Side-chain replacements in a minibinder against a DUF1990 protein

An arginine stood out in the target site, a positive charge set among the tyrosines and isoleucines of one helix. It belonged to a DUF1990 domain-containing protein from Planctomycetia, paired here with a helical minibinder of 63 residues. All structures and outcomes were computed, and none was confirmed by experiment.

Target sequence: MDNWPDAKIRSTALWYIGKHAISTPEYRYTLVGDAHPEALARAALQPGELVIVSFFLAADGWFLLTTRRVLGAYAGREVAAATLDVRDTWFGDFKTGGRVGLGVMWLRLAGSDEAVLQYETWRASMAPIYYFRYWAIKYPVLDQLAAEPRAAADGGGV

Starting binder: NEEEEFERFYDVVKRRFSNRRILSLADALKSFGRDEKYKGLSEEEMIRARIREDFELYLFLKE

Backbone model:
């Protein structure tokens, strides 16, 4: 459970994403730091929950990546998962030969669940990629580093 | 000191992320024409440079 206020999560994640998600005015379907009205109309955000990255193509092709959750729909399937339940991500060919295109990302969730969402490729792909990387650094990388130094220090004196 | 902490962070990140995933992101940045700092680097140098960018986030998060 992340104990940061949503505003702090959003500002920090956007700072990190912004280092990598360049030329955002060129994006066709992706917004960084803002939300598509059509995606918002399809999701019920929790009180205080804030959008970090959004994508909207159609009723069956959208997502909201928030301070707390991954929300979206693709090909007749819906996704609503806590961001801390995302165990792995796979974006496939996010470069699509150097052209803006559409791709499919795969998410492995806790409990053997899986989700598939559509996303905008090329430069815009850096937004969802770095959104999930923010969480991967924050958890479990940060936790593992805290455990290893204490274990090494406790046992390394001999 | 900060370089010792970076090396610990580097080791953890390499174990959790395959070199192909780390290189793919660095290579995408080069392909997008964004960062001159990746041009001319060896594979290992690109991996280290990419992980150092994540280290800035780690330092902020651990506070």
């Amino acid at each position: 459970m992340d104990n940061w206020p949503d505003a702090k999560i959003r500002s920090t994640a956007l700072w990190y994403i912004g280092k990598h998600a360049i030329s955002t005015p060129e994006y066709r379907y992706t917004l960084v730091g803002d939300a598509h009205p059509e995606a918002l109309a399809r999701a019920a955000l929790q009180p205080g929950e804030l959008v970090i990255v959004s994508f909207f193509l159609a009723a069956d092709g959208w997502f909201l990546l928030t301070t707390r959750r991954v929300l979206g729909a693709y090909a007749g399937r819906e996704v609503a998962a806590a961001t801390l339940d995302v165990r792995d991500t796979w974006f496939g060919d996010f470069k699509t030969g150097g052209r803006v295109g559409l791709g499919v990302m795969w998410l492995r969730l806790a409990g053997s669940d899986e989700a598939v969402l559509q996303y905008e490729t090329w430069r815009a792909s850096m937004a969802p990629i770095y959104y999930f990387r923010y969480w991967a650094i924050k958890y479990p990388v940060l936790d593992q580093l805290a455990a290893e130094p204490r274990a090494a220090a406790d046992g390394g004196g001999v | 000191n900060e370089e010792e902490e970076f090396e610990r962070f580097y080791d953890v990140v390499k174990r959790r992320f395959s070199n192909r995933r780390i290189l793919s992101l660095a290579d995408a940045l080069k392909s997008f024409g964004r960062d001159e700092k990746y041009k001319g680097l060896s594979e290992e140098e690109m991996i280290r440079a990419r992980i150092r960018e994540d280290f800035e986030l780690y330092l902020f998060l651990k506070e």

The first mutant carried F32->V in binder helix 2, where the phenylalanine lay against target W122, R123 and M126. On a quick pass, the replacement seemed to hurt predicted binding. Valine kept W122 and R123, including a backbone hydrogen bond to the latter, but lost M126, probably because it was too short.

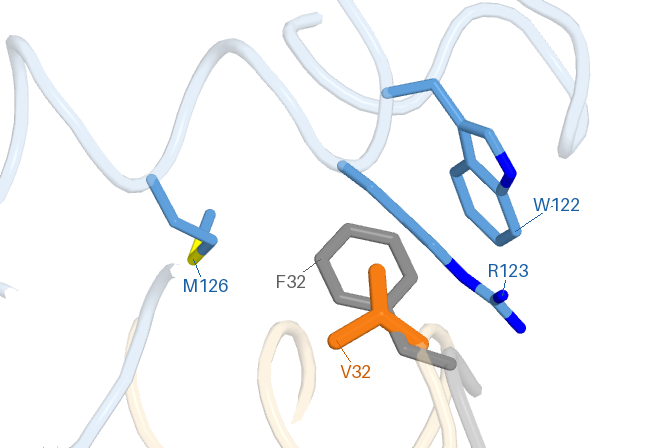
F32->V beside target W122, R123 and M126, with the old side chain gray, the new one orange and target residues blue. Here and below, any dashes link polar atoms that lie close in one sampled model; a bond that most other predictions lack is treated as absent in the text.

S24->D changed a helix 2 serine that rested on target F94. It seemed to leave predicted affinity intact and was not kept. Aspartate touched the same ring, and its charge apparently added little.

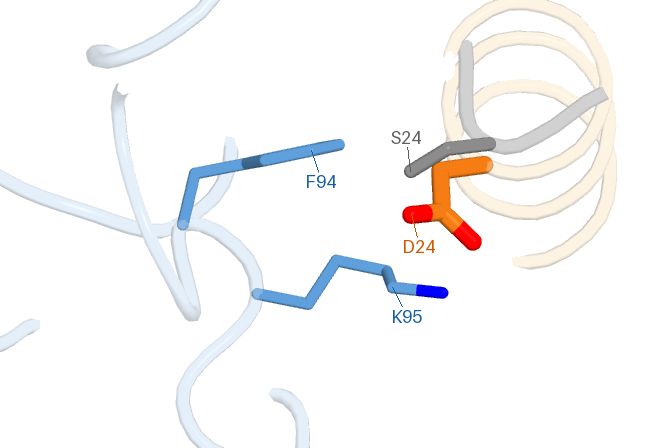
S24->D with target F94 and K95.

D54->S and L61->I came together in helix 4. The aspartate formed a hydrogen bond with target Y16 and a salt bridge with R133, while the leucine touched target W4, I137 and K138. According to the prediction, the pair made the binder worse at holding the target. The mutant could not be placed reliably. Losing the aspartate's polar bonds was a plausible cost, but neither replacement was tested alone.

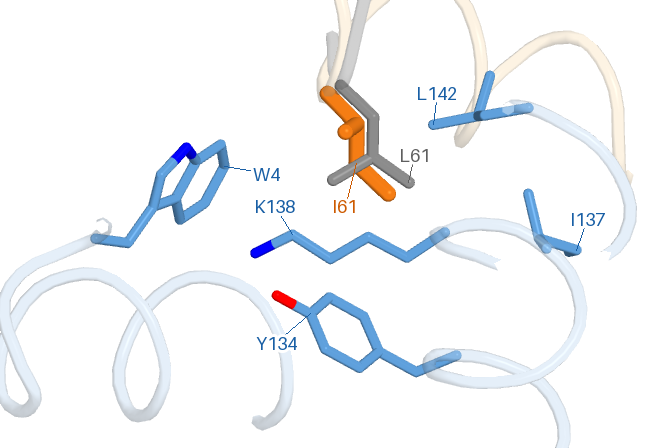
L61->I among target W4, Y134, I137, K138 and L142.

D35->K reversed a charge in helix 3, at a position with no lasting target contact. Relative to the best design so far, the mutant was predicted to bind about the same, and it was set aside. Lysine found no steady partner either, which probably explained the indifference.

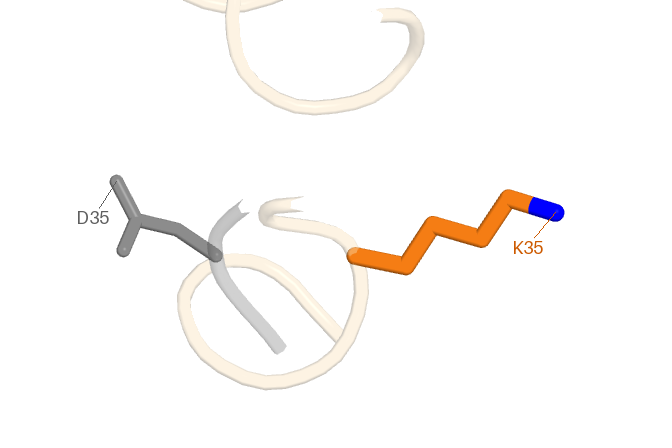
D35->K, with the old binder laid onto the new pose and no target residue near enough to draw.

The next mutant combined R15->K in helix 1 with L57->F in helix 4. The arginine paired with target E148, and the leucine nestled among target W15, Y16, Y134 and I137. Carrying both, the binder was predicted to be far weaker than the best design so far. No dependable arrangement emerged. Phenylalanine may have overfilled the leucine's aromatic pocket, though the shorter lysine could also have contributed.

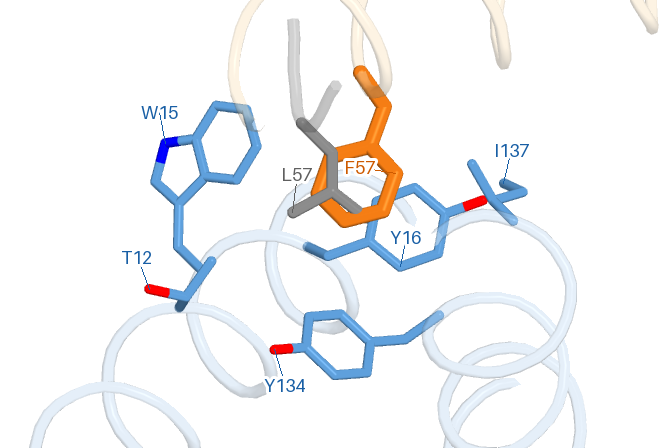
L57->F among target T12, W15, Y16, Y134 and I137.

D27->E in helix 2 came with R50->S in helix 4. The aspartate made a salt bridge with target K95. The arginine leaned on and hydrogen-bonded to target Y130, close to the positive target R133. My reading of the prediction was that the pair strengthened binding, and both replacements were carried forward. The new side chains only grazed K95 and Y130, respectively, but binder L29 now met target M126, and binder E53 gained a salt bridge with target K19. Relief of the repulsion between the arginines may have let the binder settle more favorably, although the credit belonged to the pair.

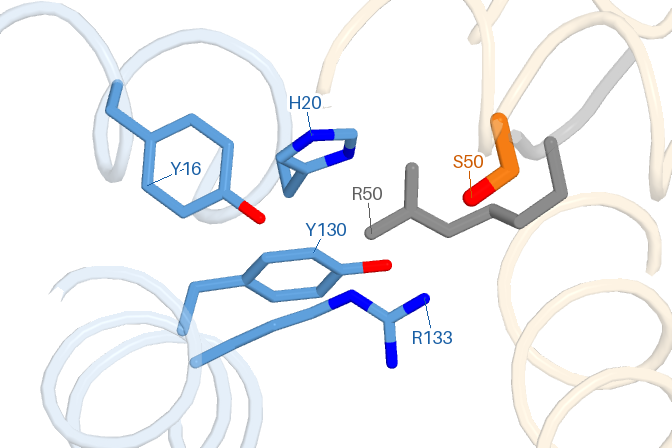
R50->S with target Y16, H20, Y130 and R133.

L25->W and E56->Y put aromatic rings into helices 2 and 4. The leucine sat among target F94, M126, I129 and Y130, and the glutamate paired with target K19. At first glance, the combination seemed to hurt modelled binding badly. The binder's position was too uncertain to assign contacts. Crowding by tryptophan, loss of the salt bridge, or both could have been responsible.

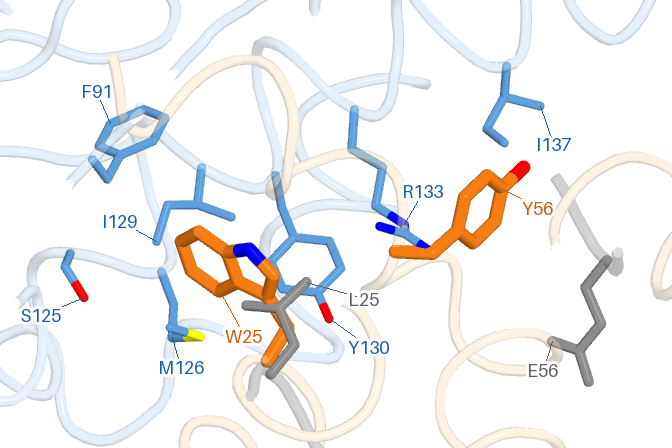
The L25->W, E56->Y mutant laid onto the earlier design's pose, with target F91, M126, I129, Y130 and R133.

E53->D shortened a helix 4 side chain that lay against target K19 and H20 and formed a salt bridge with the lysine. The replacement seemed to enhance predicted affinity and was kept. Aspartate preserved those contacts, while binder R34 gained a hydrogen bond to the backbone of target K19. Holding the same charge on a shorter arm may have allowed a snugger fit against this target helix.

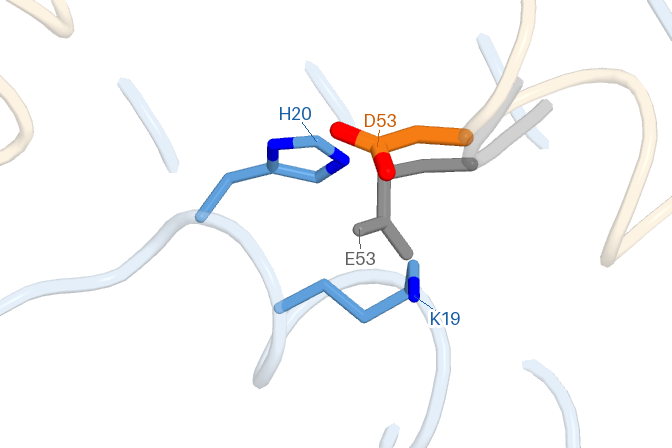
E53->D beside target K19 and H20.

V12->M lengthened a helix 1 residue that touched target V141, Q144 and L145. According to the prediction, it left the binder worse at holding the target. Methionine met the same residues, and binder R21 gained a hydrogen bond to the backbone of target T89, but binder R16 came away from target V141. The longer side chain may have nudged helix 1 out of its close fit.

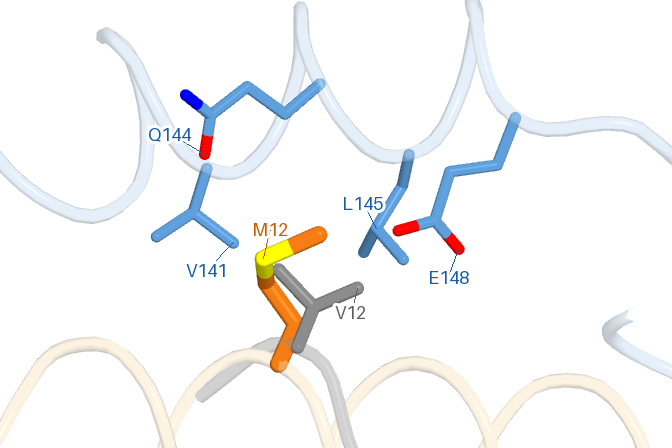
V12->M with target V141, Q144, L145 and E148.

A28->N replaced a helix 2 alanine lying against target F94 and K95. Relative to the best design so far, this mutant was expected to bind far worse. Asparagine touched target F94 and M126, while binder L29 lost its contact with M126. A larger, polar group probably fitted poorly in a space suited to a methyl group.

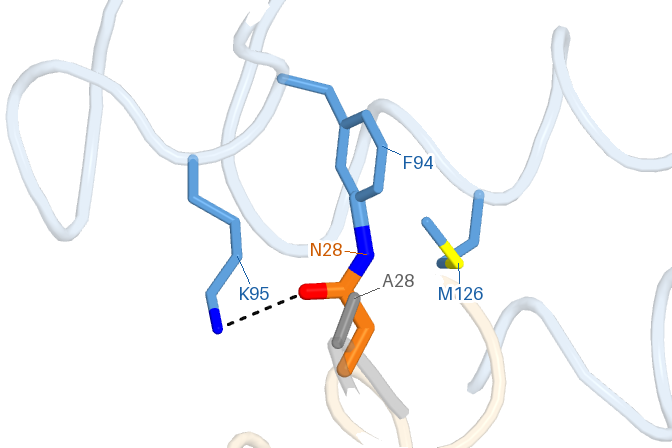
A28->N with target F94, K95 and M126.

R21->Y exchanged the helix 2 arginine that paired with target D88. With tyrosine there, the binder was predicted to be weaker than the best design so far. The ring only brushed target F91, I129 and R133, apparently a poor return for giving up a salt bridge.

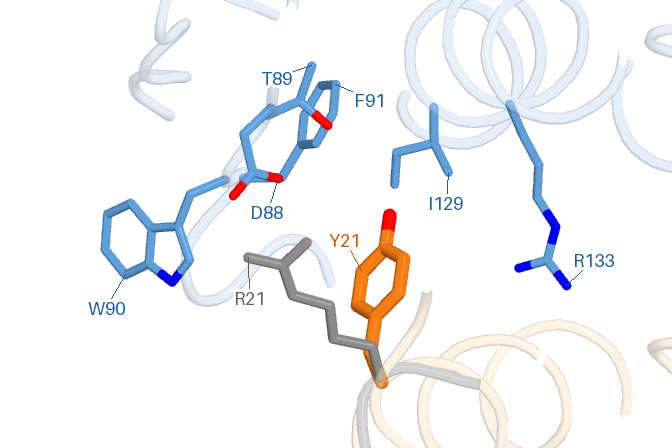
R21->Y near target D88, W90, F91, I129 and R133.

L61->W enlarged the helix 4 leucine that contacted target W4, I137 and K138. My guess from the computed result was that it weakened binding greatly. No trustworthy placement was available to show why, but the bulky indole may have exceeded the room at this end of the helix.

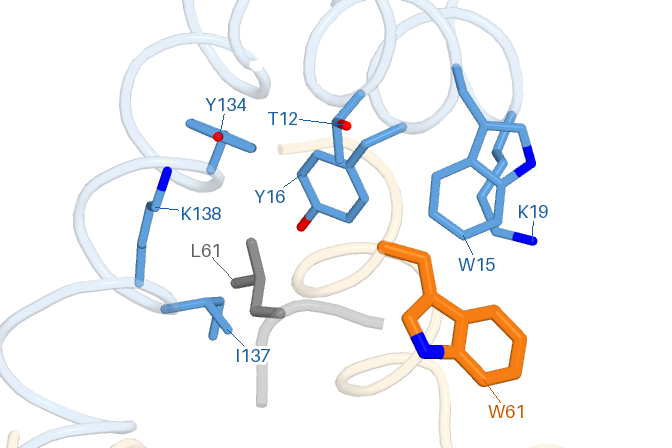
L61->W laid onto the earlier design's pose, with target T12, W15, Y16, Y134, I137 and K138.

F32->L returned to the binder phenylalanine beside target W122, R123 and M126. A quick look at the prediction suggested that it hurt binding severely. Leucine reached all three residues, but the backbone hydrogen bond to R123 disappeared, as did the salt bridge from binder D53 to target K19. New contacts from binder R21 and L25 did not compensate. Since valine had also fared worse, the site seemed to prefer a broad aromatic ring to a smaller aliphatic group.

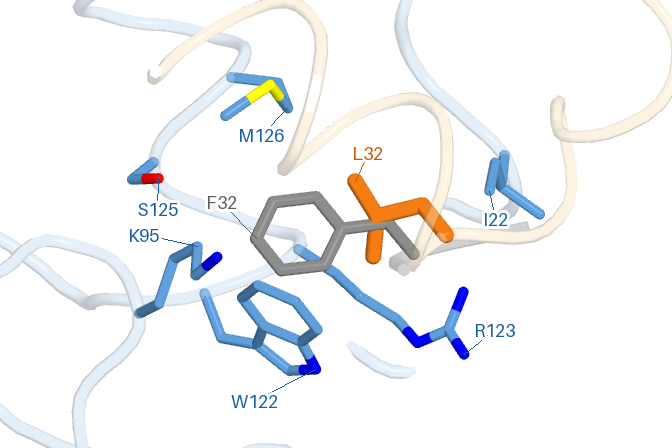
F32->L with target I22, K95, W122, R123 and M126.

R16->H changed a helix 1 arginine that rested on target P140 and V141 and hydrogen-bonded to Q144. According to the prediction, it made the binder better at holding the target, and it was retained. Histidine made the same contacts, so these did not explain the gain. Perhaps its compact ring had less flexibility to lose on binding.

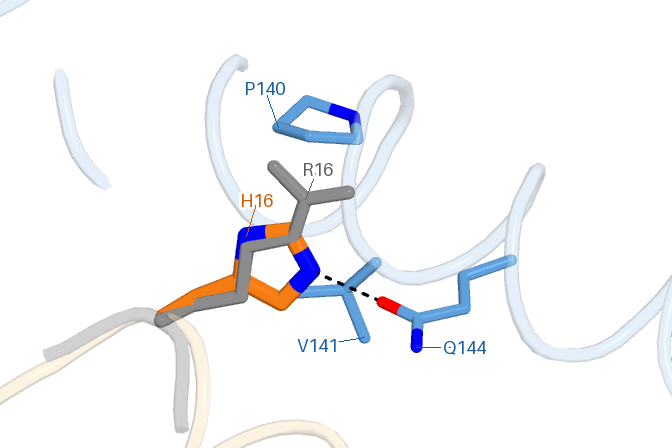
R16->H beside target P140, V141 and Q144.

R21->K in helix 2 was combined with F60->K in helix 4. The arginine bonded to target D88 and the backbone of T89, and the phenylalanine lay on target T12. Compared with the best design so far, the mutant was predicted to bind far worse. Binder K21 kept both bonds, whereas K60 shifted to target W15, and binder L29 lost target Y130. This cast suspicion on the loss of the ring, without isolating it.

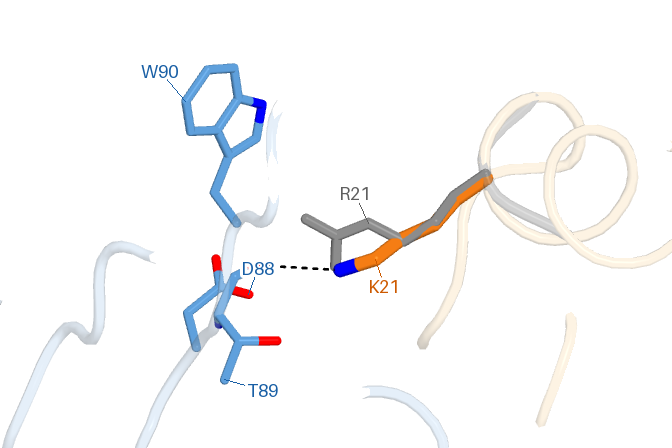
R21->K with target D88, T89 and W90.

R21->K appeared again with R34->I in helix 3. Binder R21 held target D88 and T89 as before, while binder R34 touched target I22 and hydrogen-bonded to the backbone of K19. Carrying this pair, the binder was expected to be weaker than the best design so far. Lysine again preserved its bonds. Isoleucine met target H20 and R123, but its side chain could not donate a hydrogen bond. That loss was a likely cause, although a cost from the lysine shared by both mutants could not be excluded.

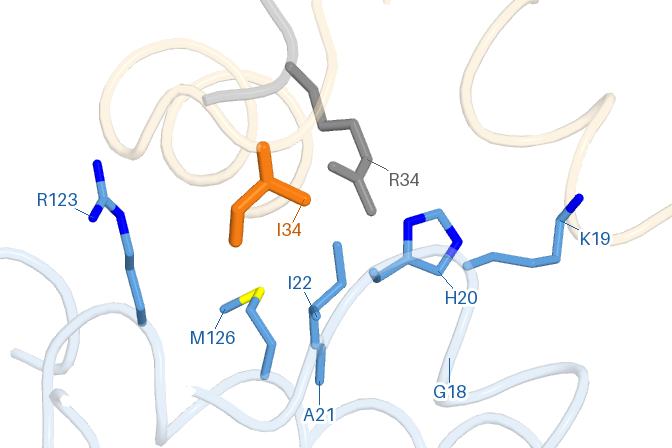
R34->I with target K19, H20, I22, R123 and M126.

The best design overall carried R16->H, D27->E, R50->S and E53->D. It was predicted to bind far better than the starting binder, and its interface was modelled with confidence.

Final binder: NEEEEFERFYDVVKRHFSNRRILSLAEALKSFGRDEKYKGLSEEEMIRASIRDDFELYLFLKE

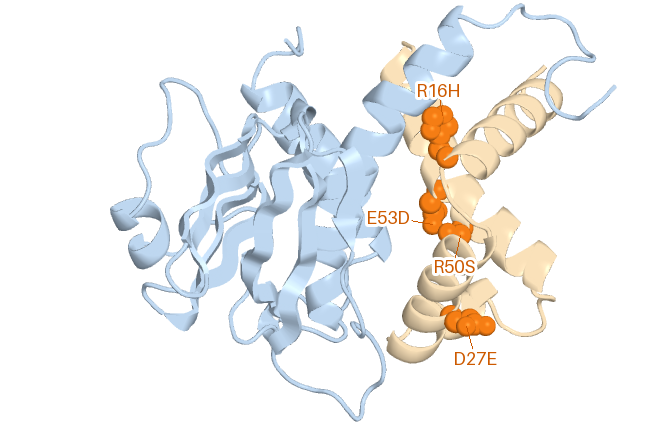
The whole final complex, with the target pale blue, the binder pale orange and the side chains that differ from the start as orange spheres.

Taken together, the predictions favored closely fitted nonpolar side chains on the binder. In helix 2, this meant an aromatic F32 against target W122, R123 and M126, a small A28 against target F94, and leucines at 25 and 29. Helix 4 supplied L57 for the pocket around target W15, Y16 and Y134, along with Y58, F60 and L61. Helix 1 covered the patch around target V141 with F9, a compact V12 and, preferably, histidine at 16.

Around these, the favored design matched the target's polar groups. Binder D53 and E56 faced target K19, with the shorter acid preferred at 53, and binder D54 faced target R133. Binder arginines at 15, 21 and 34 reached target E148, D88 and the K19 backbone, respectively. Serine at binder position 50, tested only alongside E27, avoided placing a positive charge near target R133. The predictions argued against shrinking binder F32, enlarging V12, A28 or L61, or trading the charge at 21 for a ring. On the less certain evidence of paired replacements, they also discouraged extra bulk at 25 and 57, a charge at 60, and giving up the polar bonds at 34, 54 and 56.